Fitting an antibody to a mixed polar and hydrophobic surface

How does an antibody hold a surface where oily side chains lie among charged ones? This site, built largely from the β-strands of a protein from Photorhabdus luminescens subsp. laumondii TTO1, sets leucine, isoleucine and phenylalanine beside glutamate, arginine and lysine. Covering the first group means displacing water near the second, and that carries a chemical cost. Every structure and outcome here is computed, and none is measured.

The target sequence: MPTNNSNNKETNMISTNFKIFLNPNQAIEAYKNGNIAIPIRWRSIAIKNNGQAAMRVLNFWASPFGEYEFYNSIDVWPGETKILNAPPNAVYYYRITAVNLDATLTTEAEFNWI

The starting antibody variable domains: VH: QVQLVQSGAEVKKPGSSVKVSCKASGGNFVKHAYSWVRQAPGQGLEYLGYIILQYRLINYNEKFKGRVTITADKSTSTAYMELSSLRSEDTAVYYCARYFVPFLVGNEKDNVWGQGTMVTVSS VL: DVVMTQSPLSLPVTLGQPASISCRSSQSVQDSDGNNGLNWFQQRPGQSPRRLIYKASNRDSGVPDRFSGSGSGTDFTLKISRVEAEDVGVYYCMQELHLPLTFGQGTKLEIK

Binder residues carry H: for the heavy chain or L: for the light chain, and target residues have no prefix. Numbering runs sequentially along each chain. Each mutant is made from, and compared with, the best design so far, called the template.

1. Does H:Q54V/H:Y55L leave binding unchanged? No, predicted binding goes down. Both positions lie in CDR-H2, the second binding loop of the heavy chain. In the template, H:Gln54 rests against Phe70, while H:Tyr55 covers Leu58, Phe60 and Phe70 and makes a backbone hydrogen bond to Arg56. The mutant cannot be placed reliably on the target, so its contacts are unknown, and neither change can be blamed alone. The starting design remains the template.

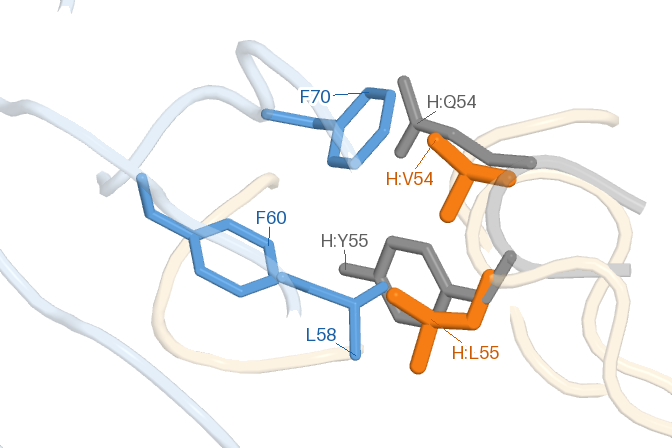
H:Q54V/H:Y55L laid onto the template's pose near Leu58, Phe60 and Phe70, with old side chains gray, new ones orange and target residues blue. Dashes in these pictures mark polar contacts in a single prediction; a bond that most other predictions lack is treated as absent in the text.

2. How does H:Y55L/H:F103Y alter the way the binder recognises the target? Predicted recognition improves greatly. H:Leu55 keeps the tyrosine's contacts, so this hydrophobic patch apparently does not require a ring. In CDR-H3, H:Phe103 meets only Ile28, whereas H:Tyr103 also lies against Glu29 and makes a backbone hydrogen bond to Thr97. A ring with a polar tip plausibly suits this border between oily and charged residues. The new contacts point to H:F103Y, although its effect is not isolated. Both changes enter the template.

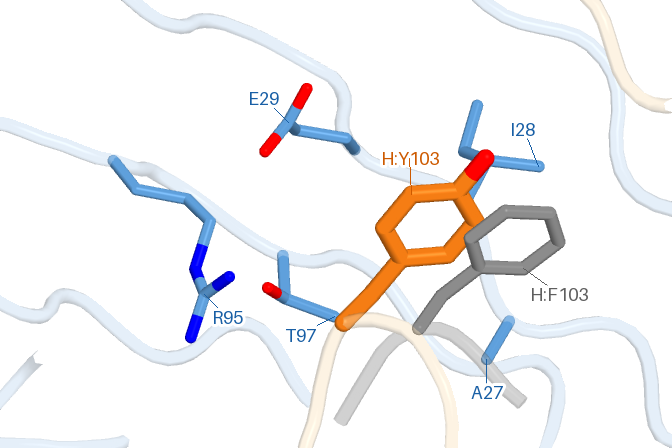
H:F103Y beside Ala27, Ile28, Glu29, Arg95 and Thr97.

3. Could L:H98N cost the binder some of its grip? No, the modelled grip stays about as before. Neither histidine nor asparagine at this CDR-L3 position keeps up a contact with the target, which fits the neutral result. The change is not carried forward.

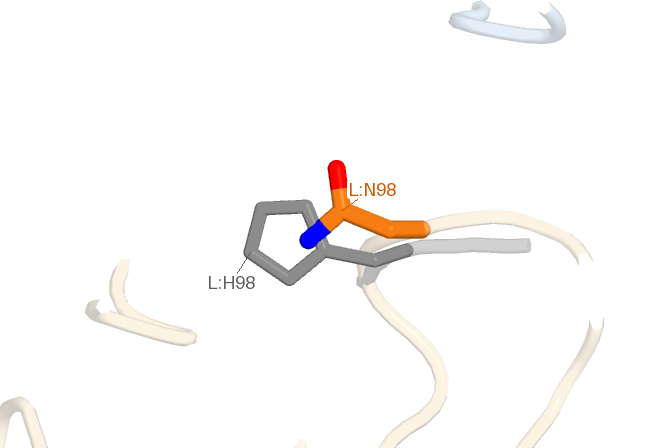
L:H98N, with no target residue near enough to draw.

4. Would the binder bind better or worse after H:L55F/H:L104F? Far worse, by prediction. H:Phe55 has the same partners as the leucine. In CDR-H3, H:Leu104 touches only Thr97, but H:Phe104 spreads over Ala27, Ile28, Glu29, Arg95 and Thr97, with backbone hydrogen bonds to Arg95 and Thr97. Meanwhile H:Tyr103 loses its hold on Ile28 and Glu29. The new ring may be displacing its neighbour, a reminder to judge one residue's gains against losses nearby. The template stands.

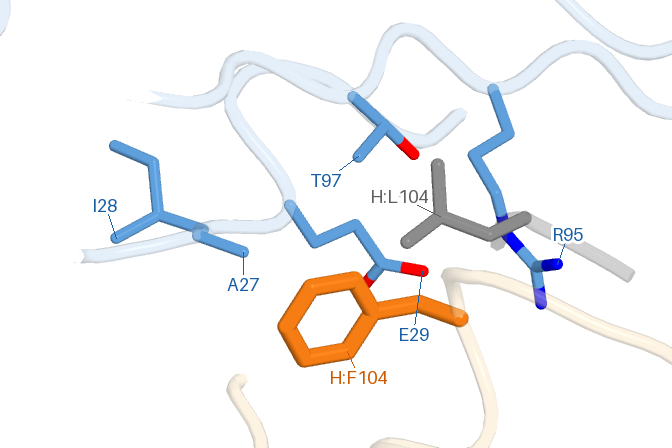
H:L104F near Ala27, Ile28, Glu29, Arg95 and Thr97, with the old binder laid onto the new pose.

5. Can you tell me whether H:Y103G/L:L99P loses or gains affinity? It is predicted to lose a great deal, and no dependable bound arrangement emerges. Glycine removes the ring that lies on Ile28 and Glu29, and proline replaces the CDR-L3 leucine that leans on Asn25. Since glycine frees a backbone and proline restricts it, both loops may also change shape. Neither change is kept.

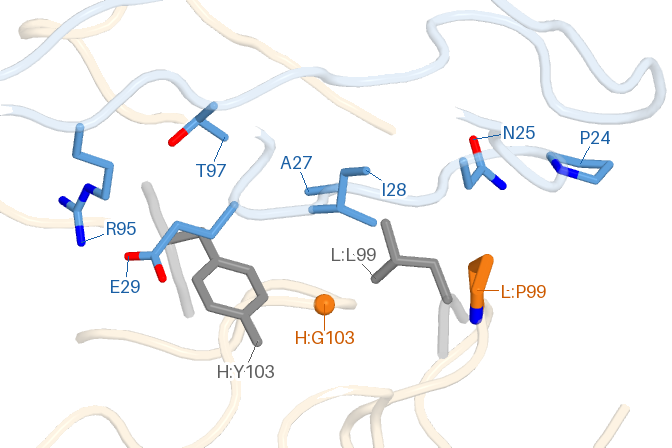
H:Y103G/L:L99P laid onto the template's pose, near Asn25, Ile28, Glu29 and Thr97.

6. Is H:Y103H/L:L99A likely to hurt the interaction? Yes, it is expected to hurt badly, and the mutant's position on the target is uncertain. Histidine offers Ile28 and Glu29 a smaller, more polar ring than tyrosine, and alanine may be too short to reach Asn25 as leucine does. Either loss could matter. The template is unchanged.

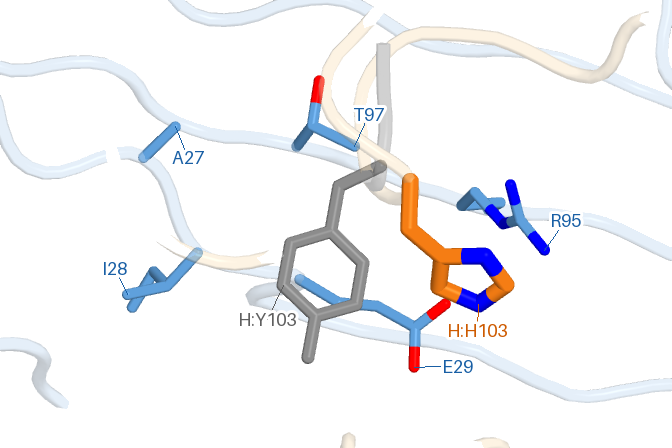
H:Y103H with Ala27, Ile28, Glu29, Arg95 and Thr97.

7. Does H:K31H/H:R56Q leave binding as it is? No, computed binding falls sharply. In the template, H:Lys31 of CDR-H1 forms a salt bridge with Glu69. H:Arg56 of CDR-H2 hydrogen-bonds to Ser73 and makes a backbone hydrogen bond to the target's own Arg56, despite their like charges. The mutant has no trustworthy placement, but a mostly neutral histidine would probably give up the salt bridge, and glutamine may not reach Ser73. Both changes are set aside.

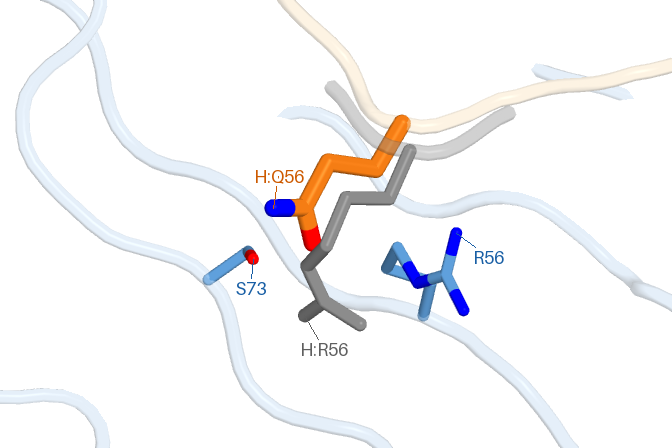
H:R56Q laid onto the template's pose, beside the target's Arg56 and Ser73.

8. What does H:R56L/H:L104I do to recognition? Predicted recognition becomes far worse. A leucine side chain cannot reproduce the arginine's hydrogen bond to Ser73, and isoleucine, branching nearer the backbone, may sit less easily on Thr97 than H:Leu104 does. These are inferences from the template, because the mutant yields no convincing complex. The template stays.

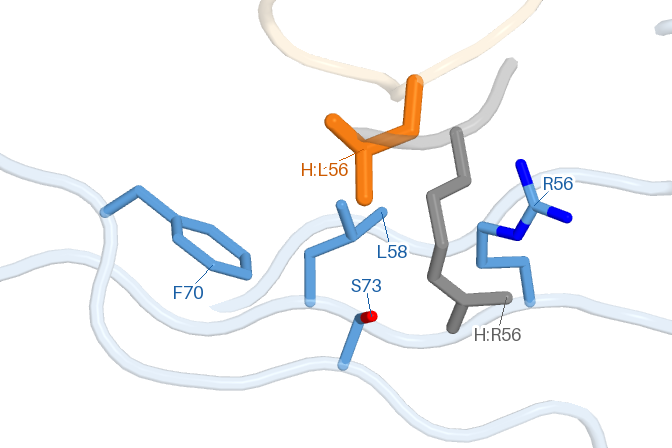
H:R56L among the target's Arg56, Leu58, Phe70 and Ser73.

9. Could L:G37W/L:E96N loosen the binder's grip? No, the predicted grip tightens. These positions, in CDR-L1 and CDR-L3 respectively, have no lasting contact with the target before or after, so contacts do not explain the gain. Tryptophan might fill space that supports the loops, or losing the acidic charge might help. The pair is carried forward together.

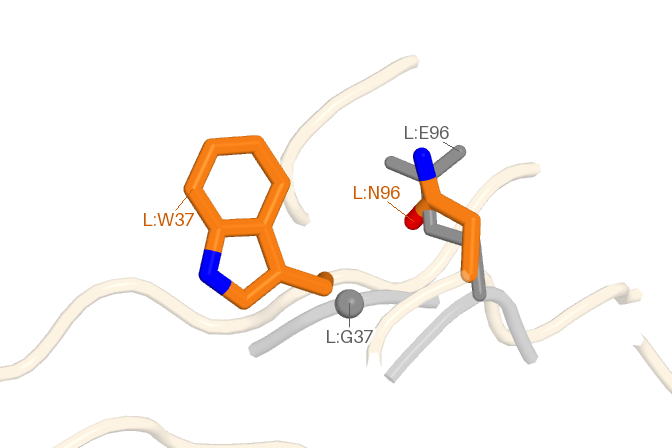
L:G37W/L:E96N, with no target residue close enough to show.

10. On this new template, would H:Y103H/L:L99A bind better or worse? Far worse again, as modelled. Here H:Tyr103 covers Ala27 as well as Ile28 and Glu29 and keeps its backbone bond to Thr97, while L:Leu99 still meets Asn25. With both replaced, the binder again finds no reliable placement, so the light-chain gain does not rescue this pair. The template is retained.

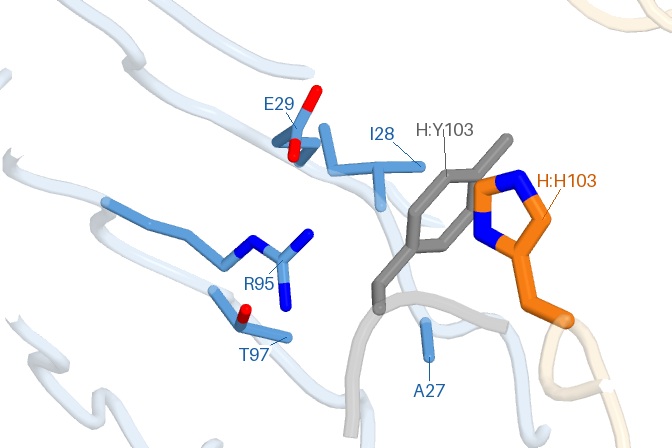
H:Y103H laid onto the template's pose, near Ala27, Ile28, Glu29, Arg95 and Thr97.

11. Would you say that H:Y99L loses or gains affinity? It gains predicted affinity. This CDR-H3 position makes no steady contact with the target as either tyrosine or leucine. The benefit belongs to this single change, but its cause is not visible at the interface; perhaps the smaller side chain lets the loop settle more favorably. H:Leu99 joins the template.

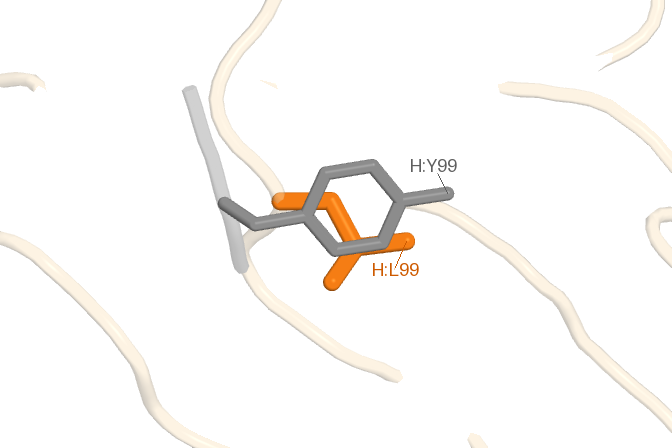
H:Y99L, with no target residue within drawing range.

12. Should we expect H:Q54F/H:R56W to hurt the interaction? Yes, the predicted harm is large. H:Phe54 touches Phe70 just as glutamine does. H:Trp56 keeps the backbone bond to Arg56 and removes the pairing of like charges, but forfeits the bond to Ser73. Although H:Tyr103 gains packing against Thr97, H:Leu55 loses Phe60 and H:Leu57 loses Val99. The bulky rings may be easing CDR-H2 off its hydrophobic seat. Neither is adopted.

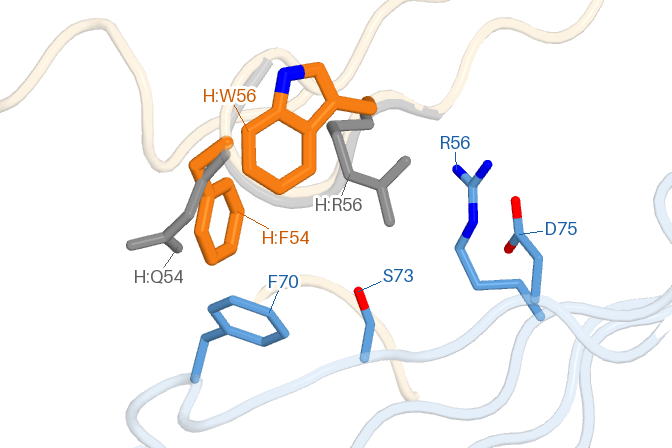
H:Q54F/H:R56W with the target's Arg56, Phe70, Ser73 and Asp75.

13. Does H:Y103I leave binding unchanged? No, modelled binding goes down. Isoleucine preserves the tyrosine's contacts with Ala27, Ile28 and Glu29 and the backbone bond to Thr97. The differences lie elsewhere: H:Pro102 gains a backbone hydrogen bond to Arg95, while H:Leu104 parts from Thr97 and L:Leu99 from Asn25. The tyrosine's shape may therefore help position other residues, and it stays in the template.

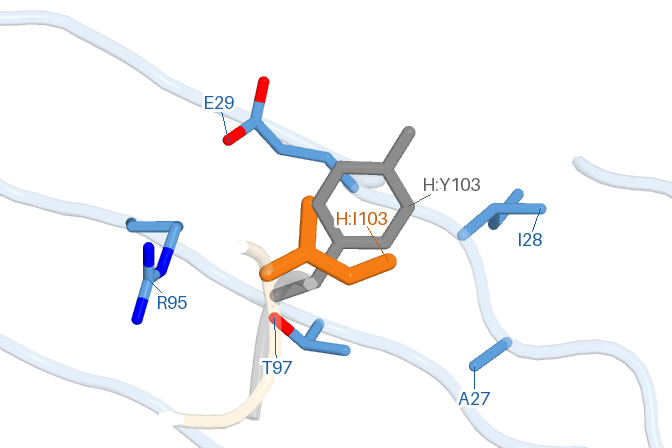
H:Y103I beside Ala27, Ile28, Glu29, Arg95 and Thr97.

14. How does H:K31N/H:R56N alter recognition? It is predicted to worsen. H:Asn31 loses the salt bridge to Glu69 and finds no other steady partner. H:Asn56 retains the backbone bond to Arg56 but not the bond to Ser73. H:Leu57 also leaves Val99, and H:Leu104 trades its contact with Thr97 for a backbone bond to Arg95. Relieving the repulsion between the arginines apparently does not repay these losses. The template holds.

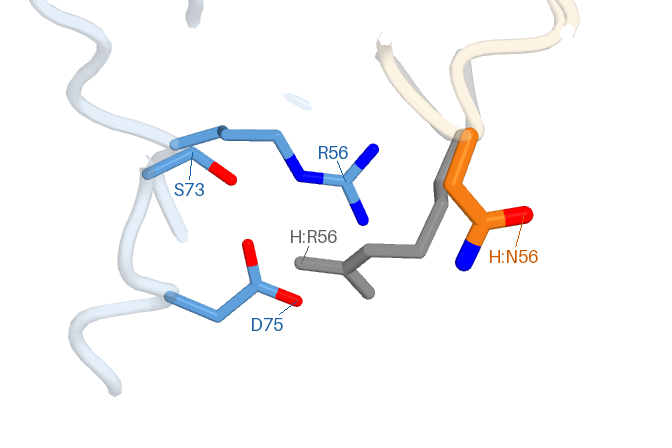
H:R56N near the target's Arg56, Ser73 and Asp75.

15. Could H:L104Y/L:D33K cost the binder some grip? Yes, the computed grip loosens. In CDR-L1, L:Asp33 sits near the like-charged Glu29 but forms a salt bridge with Lys32; L:Lys33 bridges to Glu29 instead, exchanging one partner for another. H:Tyr104 keeps Thr97 and adds Ala27, Phe60 and a backbone bond to Arg95. H:Val105 also reaches Phe60, while H:Leu57 loses Val99. With so much gained, the contacts do not clearly account for the decline. Both changes are dropped.

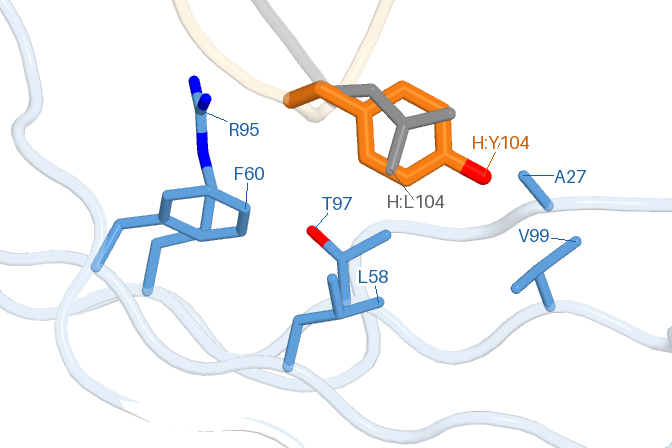
H:L104Y among Ala27, Leu58, Phe60, Arg95, Thr97 and Val99.

16. Would binding be better or worse after H:K31V/L:L99E? Far worse, the prediction says. H:Val31 cannot form the lysine's salt bridge with Glu69, and L:Glu99 gives up the leucine's contact with Asn25. Neither new residue engages the target steadily, and the binder sits differently, which suggests that one or both original contacts help orient it. The template is kept.

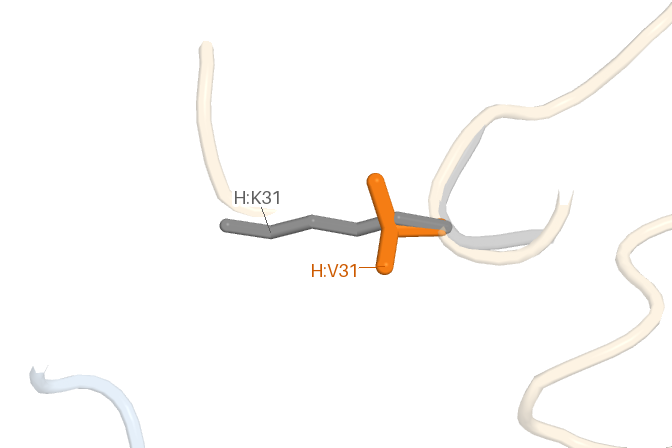
H:K31V with the old binder laid onto the new pose and no target residue near enough to draw.

The best design overall is mutant 11, which carries H:Y55L/H:Y99L/H:F103Y/L:G37W/L:E96N. It is predicted to bind far better than the starting design, and its interface is modelled with confidence.

Its sequence: VH: QVQLVQSGAEVKKPGSSVKVSCKASGGNFVKHAYSWVRQAPGQGLEYLGYIILQLRLINYNEKFKGRVTITADKSTSTAYMELSSLRSEDTAVYYCARLFVPYLVGNEKDNVWGQGTMVTVSS VL: DVVMTQSPLSLPVTLGQPASISCRSSQSVQDSDGNNWLNWFQQRPGQSPRRLIYKASNRDSGVPDRFSGSGSGTDFTLKISRVEAEDVGVYYCMQNLHLPLTFGQGTKLEIK

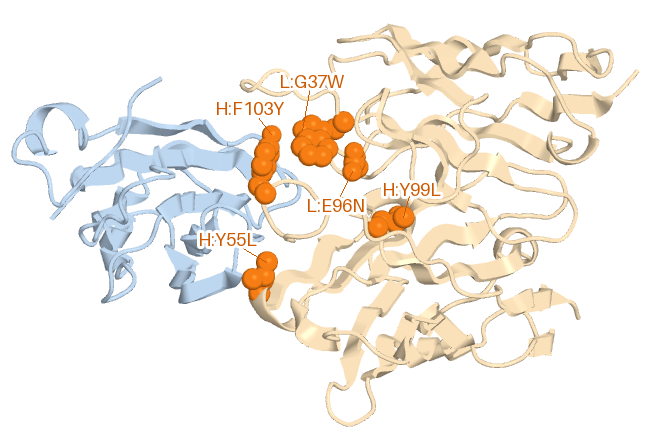
The whole final complex, with the target pale blue, the binder pale orange and side chains that differ from the start as orange spheres.

What, then, does this target want? The predictions favor a CDR-H2 that lays hydrophobic side chains on the strands, with H:Leu55 on Leu58, Phe60 and Phe70 and H:Leu57 on Val99, supported by H:Gln54 on Phe70. In CDR-H3 they favor H:Tyr103 across Ala27, Ile28 and Glu29, with its backbone bond to Thr97 and the modestly sized H:Leu104 beside it.

Around this core, they favor a positive H:Lys31 for Glu69, a long hydrogen-bond donor such as H:Arg56 for Ser73, and the aliphatic L:Leu99 against Asn25. Every mutant that replaces one of these fares worse, though each carries a second change. Away from direct contact, H:Leu99 and the pair L:Trp37 and L:Asn96 also improve predicted binding.

The predictions argue against isoleucine in place of H:Tyr103 and, on the evidence of paired changes, against glycine or histidine there, aromatic replacements for H:Leu104, and bulky rings replacing H:Gln54 and H:Arg56 together. Extra contacts or the removal of a like-charge pairing are no assurance of a predicted gain, so check what the rest of the interface gives up in return.